# Refining a minibinder against a plant molybdopterin synthase subunit

The starting design is a helical minibinder of 75 residues that rests its first and third helices on the catalytic subunit of a green-plant molybdopterin synthase. All structures and rankings here are computed estimates of interface quality, and none has been tested by experiment.

Target sequence: MVGDDGDVVEIVEEVIDLKKYVDVVRDDGAGAIATFLGTTRDMFEDKRVLELRYEAYHAMALEHLRRICKVARSRWALTRIAIVHRIGVVGVGEESVLVAVSSVHRKESLHACEFLIDELKASVPIWKKEVYETGDAWKQNSEFLSRNSLVTTPAAVGGASDVARV

Starting binder: SEEDDKEAKKLHKELKKLALEIMPLMDSEDEEDIKERKKLLKEARKTRDKLRKKAKDNPYLIFKADFLANFIERQ

Modelled complex:
Amino acid sequence: MVGDDGDVVEIVEEVIDLKKYVDVVRDDGAGAIATFLGTTRDMFEDKRVLELRYEAYHAMALEHLRRICKVARSRWALTRIAIVHRIGVVGVGEESVLVAVSSVHRKESLHACEFLIDELKASVPIWKKEVYETGDAWKQNSEFLSRNSLVTTPAAVGGASDVARV
Amino acid sequence: SEEDDKEAKKLHKELKKLALEIMPLMDSEDEEDIKERKKLLKEARKTRDKLRKKAKDNPYLIFKADFLANFIERQ
Repeated sequence: MVGDDGDVVEIVEEVIDLKKYVDVVRDDGAGAIATFLGTTRDMFEDKRVLELRYEAYHAMALEHLRRICKVARSRWALTRIAIVHRIGVVGVGEESVLVAVSSVHRKESLHACEFLIDELKASVPIWKKEVYETGDAWKQNSEFLSRNSLVTTPAAVGGASDVARV
Repeated sequence: SEEDDKEAKKLHKELKKLALEIMPLMDSEDEEDIKERKKLLKEARKTRDKLRKKAKDNPYLIFKADFLANFIERQ
């Protein structure tokens, strides 16, 4: 889905085509492309993870992704942005998210890429089920929970992180 | 009960509809939009509370309702 500034934001069910999105942000006037890939790890708090199952409020997620792209462009001179998040089953080692940003020089794309993944995790309406050998649990990003509860002092964040149901 | 489960799912659909109506209003500085957003948020809180009561035996639906409520309160 192409945004207002030509930014590409997508939610997909298939394996993320990394070359596609790197090529989307490639531009002859850009000397840098920065990327972030989020992958499924095999362990969480001493539990062996078999897979993650992502779900989303699709329209809300896309609109949020467009909003954070606009914020990033207000802070840095960027050439192109692509953000794609996979939903459904994402196995160990597979990518759940790709952020790709191009810019004339490397600092802008590196900083914007970090900003975008941080904001995505803190506010996107995408959640996951962590499936373990021994059970499962539905989780929000801990960054999402922290942003809602405290503005300036992250006291006892570990106690509030990843808690989606009580 | 089956009746509570059906009502909870209906309330979840209503909450999603409210969230979609709230989102375009979140960044507006227009006074009428600010009033409308506050009205919709108040309605969303009532819908979430009803949903939680009806979905008490459905942890997954409670999880989603809580997530959505947190999302629209942050918007």

Binder helix 1 lies across the target's Tyr57 and Met60. Helix 3 lays Tyr60, Phe63, Phe67 and Phe71 along a largely nonpolar target surface running from Trp138 and Trp127 to Pro125 and Phe144. At the edge, the binder's Asp27 forms a salt bridge with the target's Arg67.

Each design is built on the current lead, the best so far, and compared with it. Substitutions always refer to the binder.

## Around the target's Phe144

Lys16Val/Asn70Arg ranks higher than the starting design and becomes the current lead. In helix 1, Val16 touches the target's Tyr57 and Met60 as lysine did, without bringing a charge to them. In helix 3, Asn70 reached only the target's Phe144, whereas Arg70 extends to Leu145, Asn148 and Leu150 and hydrogen bonds to the Asn148 backbone. The pose shifts, and the binder's Arg74 gains a hydrogen bond to the target's His64. Either substitution could account for the gain.

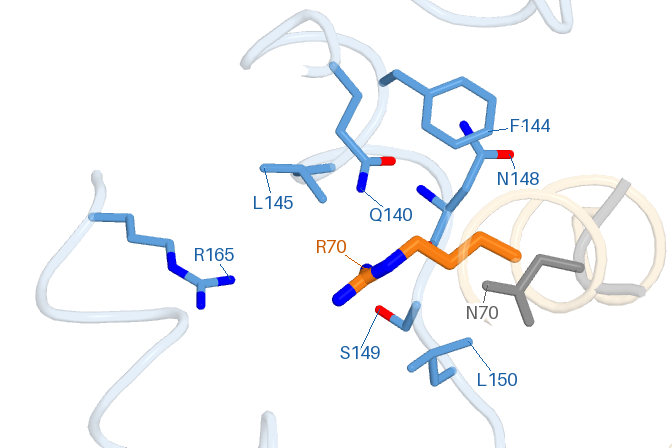
Asn70Arg near the target's Phe144, Leu145, Asn148 and Leu150, with the old side chain in gray, the new one in orange and target residues in blue. Each close-up shows one of several predicted models, with close polar atoms joined by dashes; a bond that most other predictions lack is treated as absent in the text.

With Arg74Asn, the ranking holds about level, and the lead stands. Near the end of helix 3, arginine bonded to the target's His64 but sat close to its like-charged Arg67. Asparagine sheds both interactions, stays against the target's Asn148 and bonds to the Ser149 backbone, so gains and losses may cancel.

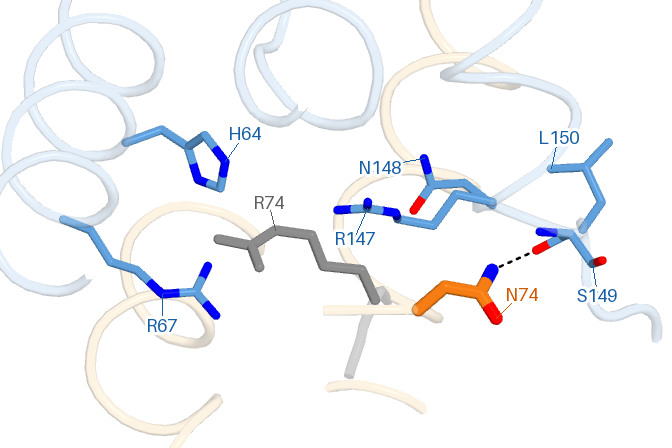
Arg74Asn with the target's His64, Arg67, Asn148 and Ser149.

Arg70Lys ranks about the same as the lead and is not kept. Lysine still lies against the target's Phe144 and Leu145 but loses Asn148 and Leu150. As the pose shifts, the binder's Tyr60 gains a hydrogen bond to the target's Trp127, while its Arg74 loses the one to His64. Arginine's extra reach appears dispensable.

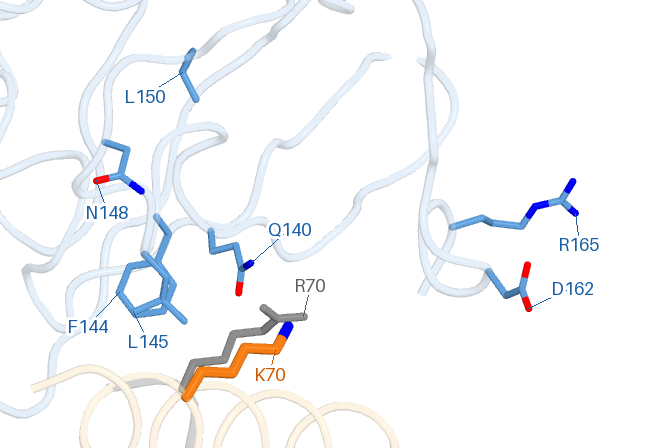
Arg70Lys with the target's Phe144, Leu145, Asn148 and Leu150.

## The target's Trp127 and Trp138

Phe63Tyr/Glu73Lys, both in helix 3, ranks far lower. Tyr63 keeps phenylalanine's contacts with the target's Trp127, Trp138 and Gln140, and hydrogen bonds to the backbone of Lys139, against which phenylalanine simply packed. Glu73 rested on the target's Val151, but Lys73 only grazes Leu150. The binder's Arg70 trades the target's Asn148 for a bond to Gln140, and its Arg74 loses His64. Burying a hydroxyl or reversing a charge could be the cost; either way, new hydrogen bonds do not guarantee a better design.

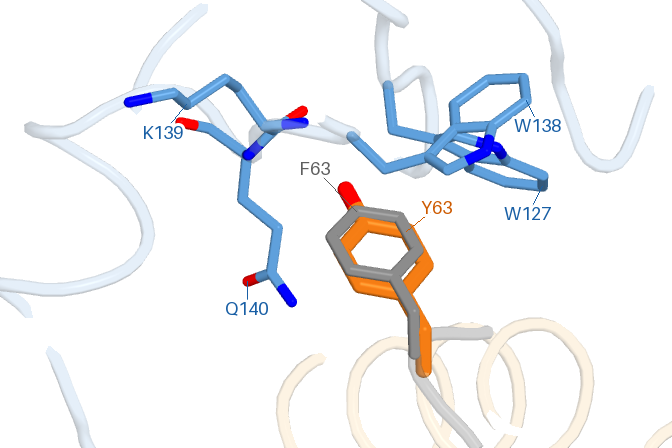
Phe63Tyr among the target's Trp127, Trp138, Lys139 and Gln140.

Tyr60His lifts the ranking and gives a new lead. Like tyrosine, this helix 3 histidine hydrogen bonds to the target's Glu55 and packs against Trp138, while the binder's Arg70 slips off the target's Asn148. A smaller polar ring may fit more comfortably, but the contacts alone do not explain the gain.

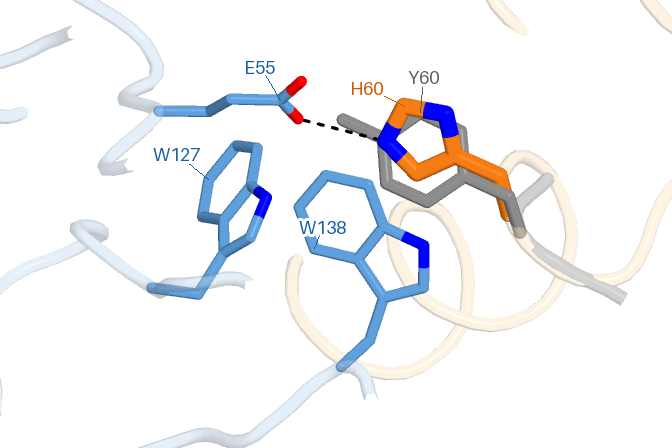
Tyr60His beside the target's Glu55, Trp127 and Trp138.

## Packing around the target's Met60

The helix 1 pair Ala19Ile/Met23Ile ranks far below the lead. Ile19 meets the target's Met60, as alanine did. Ile23 keeps the target's Met60 and Glu63 and adds His64, but the hydrogen bond from its backbone to Arg67 is gone. Isoleucine branches close to the backbone, so it may crowd a space that accommodates small alanine and flexible methionine.

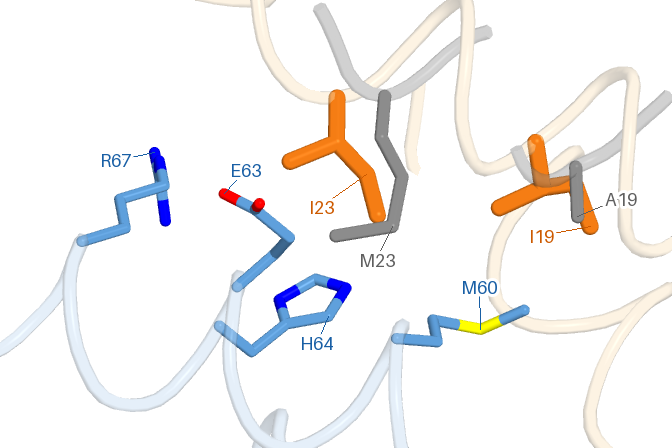
Ala19Ile and Met23Ile facing the target's Met60, Glu63, His64 and Arg67.

Phe63Trp/Leu68Phe also ranks far lower, and its position on the target cannot be predicted reliably. In the lead, Phe63 nestles against the target's Trp127 and Trp138, and Leu68 against Tyr57 and Met60. Enlarging both helix 3 residues plausibly overfills the interface, though there are no trustworthy new contacts to confirm it.

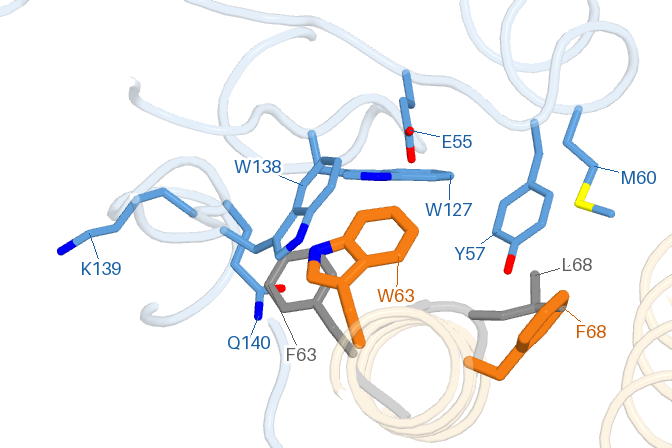
Phe63Trp and Leu68Phe, laid onto the earlier design's pose, with the target's Tyr57, Met60, Trp127 and Trp138.

For Ala65Phe/Phe71Ile, the ranking falls sharply. Position 65 in helix 3 only brushes the target's Tyr57, before and after. Phe71 spanned the target's Met60, His64, Pro125 and Phe144, whereas Ile71 retains just Pro125. Losing that broad ring is the likelier cause, although the added bulk at 65 may contribute. A new contact between the binder's Leu20 and the target's Ala59 does not make up the loss.

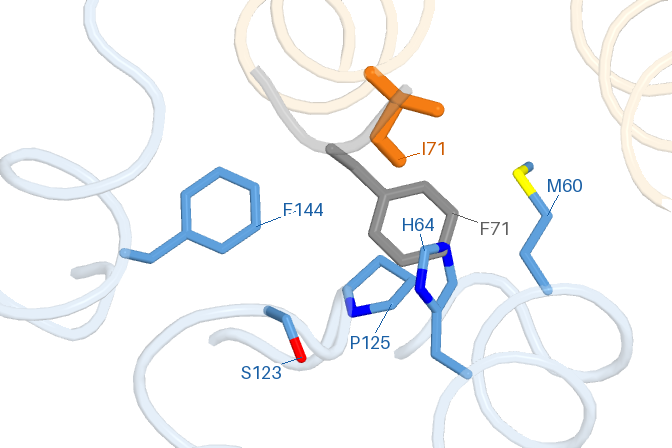
Phe71Ile with the target's Met60, His64, Pro125 and Phe144.

## The interface margins

Glu21Gln leaves the ranking essentially unchanged and is set aside. Neither side chain at this helix 1 position makes lasting contact with the target, which may be why removing the charge matters little. Elsewhere, the binder's Gln75 picks up a hydrogen bond to the target's Arg67.

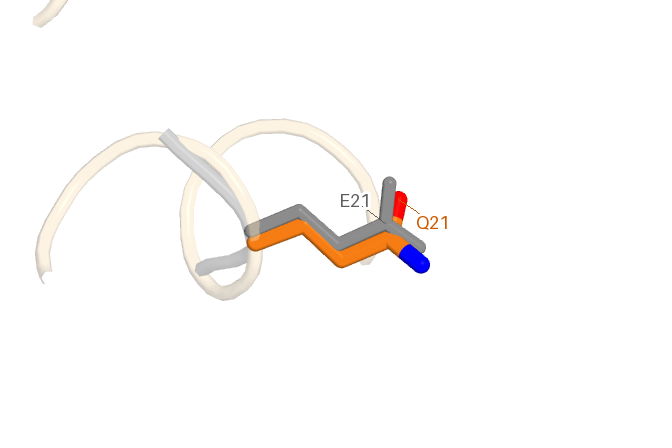
Glu21Gln, with no target residue near enough to be drawn.

Ala69Gly/Arg70Met ranks on a par with the lead, which stays in place. Position 69 remains clear of the target. Met70 keeps the target's Phe144 and Leu145, exchanges Leu150 for Asn148, and loses arginine's bond to the Asn148 backbone. Together with the lysine result, this suggests that a long side chain suffices here, charged or not.

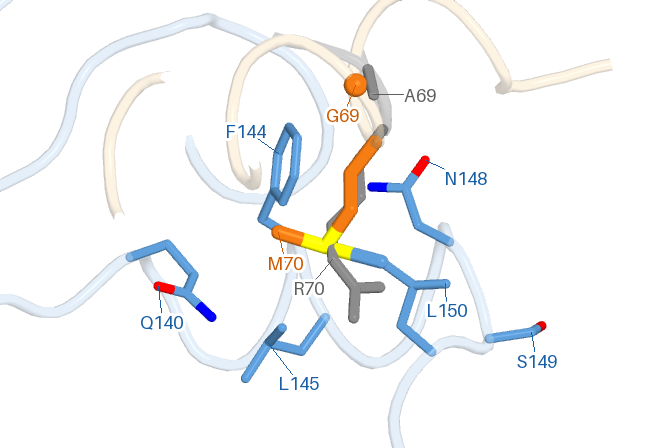
Ala69Gly and Arg70Met with the target's Phe144, Leu145, Asn148 and Leu150.

Met26Val makes no real difference to the ranking and is not carried forward. In the loop after helix 1, methionine leaned on the target's Arg67, which the shorter valine no longer reaches. The binder's Gln75 gains a hydrogen bond to that arginine, perhaps offsetting the loss.

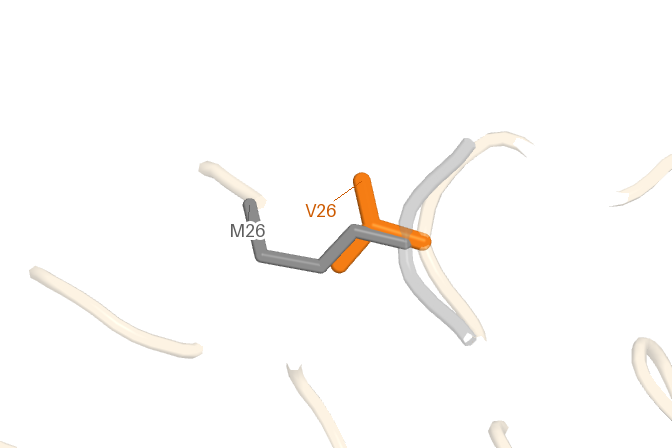
Met26Val, with the old binder laid onto the new pose and no target residue close enough to show.

Leu18Ile/Ala19Gly ranks higher and takes over as lead. Position 18 makes no persistent target contact with either residue. Ala19 pressed on the target's Met60, while Gly19 scarcely meets it, and the binder's Arg74 gains a hydrogen bond to the target's Arg147 backbone. Glycine usually destabilizes a helix, but extra room here may let the binder settle better. That fits the earlier isoleucine result, although neither design isolates position 19.

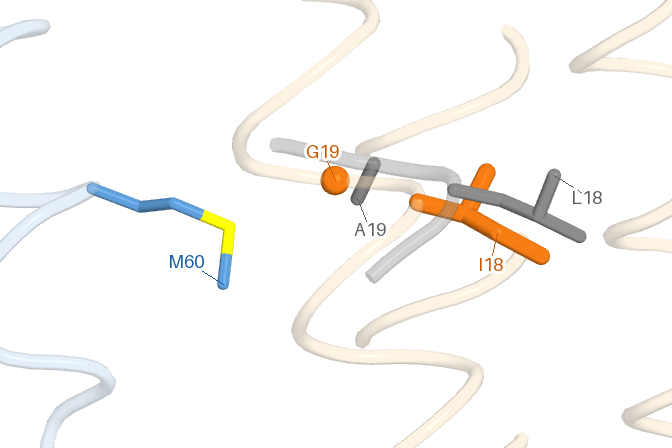
Leu18Ile and Ala19Gly with the target's Met60.

## The target's Glu55, Tyr57 and Arg67

Lys64Leu ranks level with the current lead and is not adopted. Leucine keeps this helix 3 position against the target's Trp127, but the bond from its backbone to Tyr57 disappears. Other contacts reshuffle: the binder's Phe67 and Phe71 gain the target's Tyr57 and His64, respectively, while its Val16 loses Met60 and its Arg70 trades Phe144 for Gln140. The changes seem to balance out.

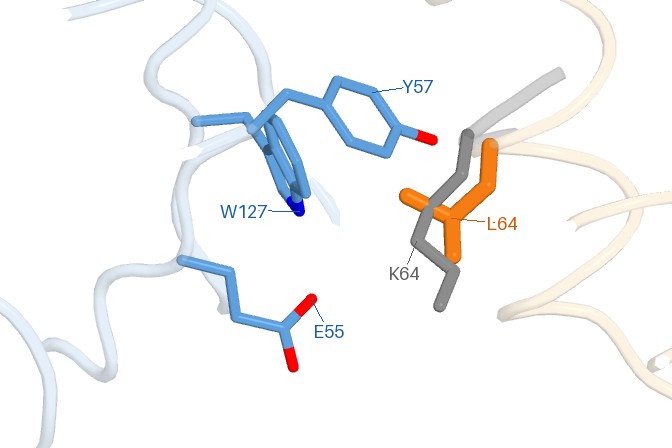
Lys64Leu near the target's Glu55, Tyr57 and Trp127.

His60Met/Asp66Met drops far down the ranking. The new methionine at 60 still touches the target's Trp138 but cannot supply the hydrogen bond to Glu55 that both histidine and tyrosine made. Position 66, also in helix 3, stays out of contact. The binder's Val16, Met23 and Arg74 lose interactions too. The missing Glu55 bond is a reasonable suspect, though removing the charge at 66 may also matter.

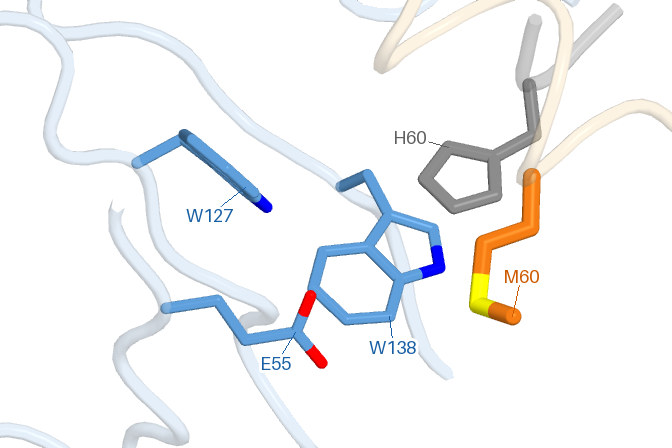
His60Met beside the target's Glu55, Trp127 and Trp138.

Met26Phe ranks higher and becomes the lead. Phenylalanine lies against the target's Arg67, as methionine did and valine did not. An aromatic face can interact favorably with arginine's flat, positive head group, which may explain the improvement despite the unchanged partner.

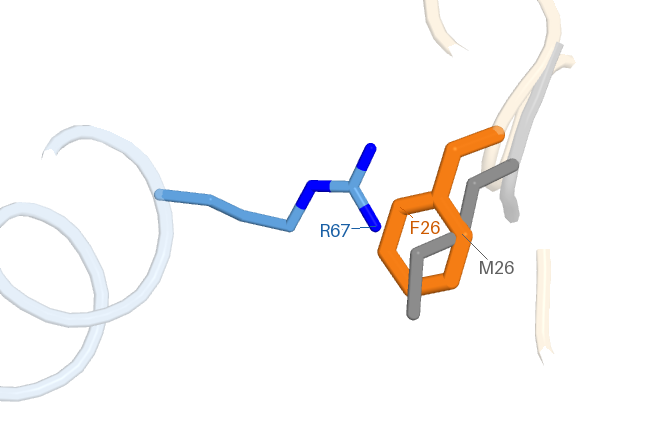
Met26Phe next to the target's Arg67.

## What this target wants

The best design carries Lys16Val/Leu18Ile/Ala19Gly/Met26Phe/Tyr60His/Asn70Arg. It ranks far higher than the start, and its interface is predicted with confidence.

Final binder: SEEDDKEAKKLHKELVKIGLEIMPLFDSEDEEDIKERKKLLKEARKTRDKLRKKAKDNPHLIFKADFLARFIERQ

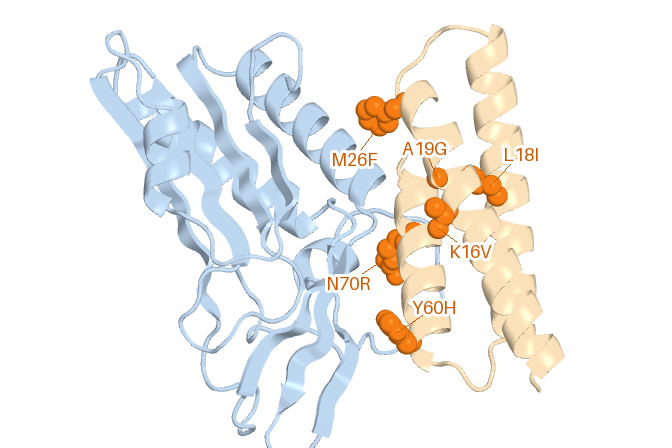
The final complex, with the target in pale blue, the binder in pale orange and side chains that differ from the start as orange spheres.

The predictions favor a nonpolar center. The binder's Phe63, Phe67 and Phe71 cover the target's Trp138, Trp127 and Pro125, while its Val16, Leu20, Met23 and Leu68 surround the target's Met60. Binder position 19 appears best kept small.

Around that center, they favor a polar ring at binder position 60 that can bond to the target's Glu55, preferably histidine, and phenylalanine at 26 against the target's Arg67. Binder position 70 accepts long side chains over the target's Phe144, and 64 and 74 each tolerate an alternative. The binder's His12 and Gln75 add hydrogen bonds to the target's Tyr57 and Arg67, respectively.

The predictions argue against enlarging binder positions 63 and 68, placing isoleucine at 19 and 23, shrinking 71, or removing the hydrogen bond at 60. Each warning comes from paired substitutions, so the share of any single residue remains uncertain.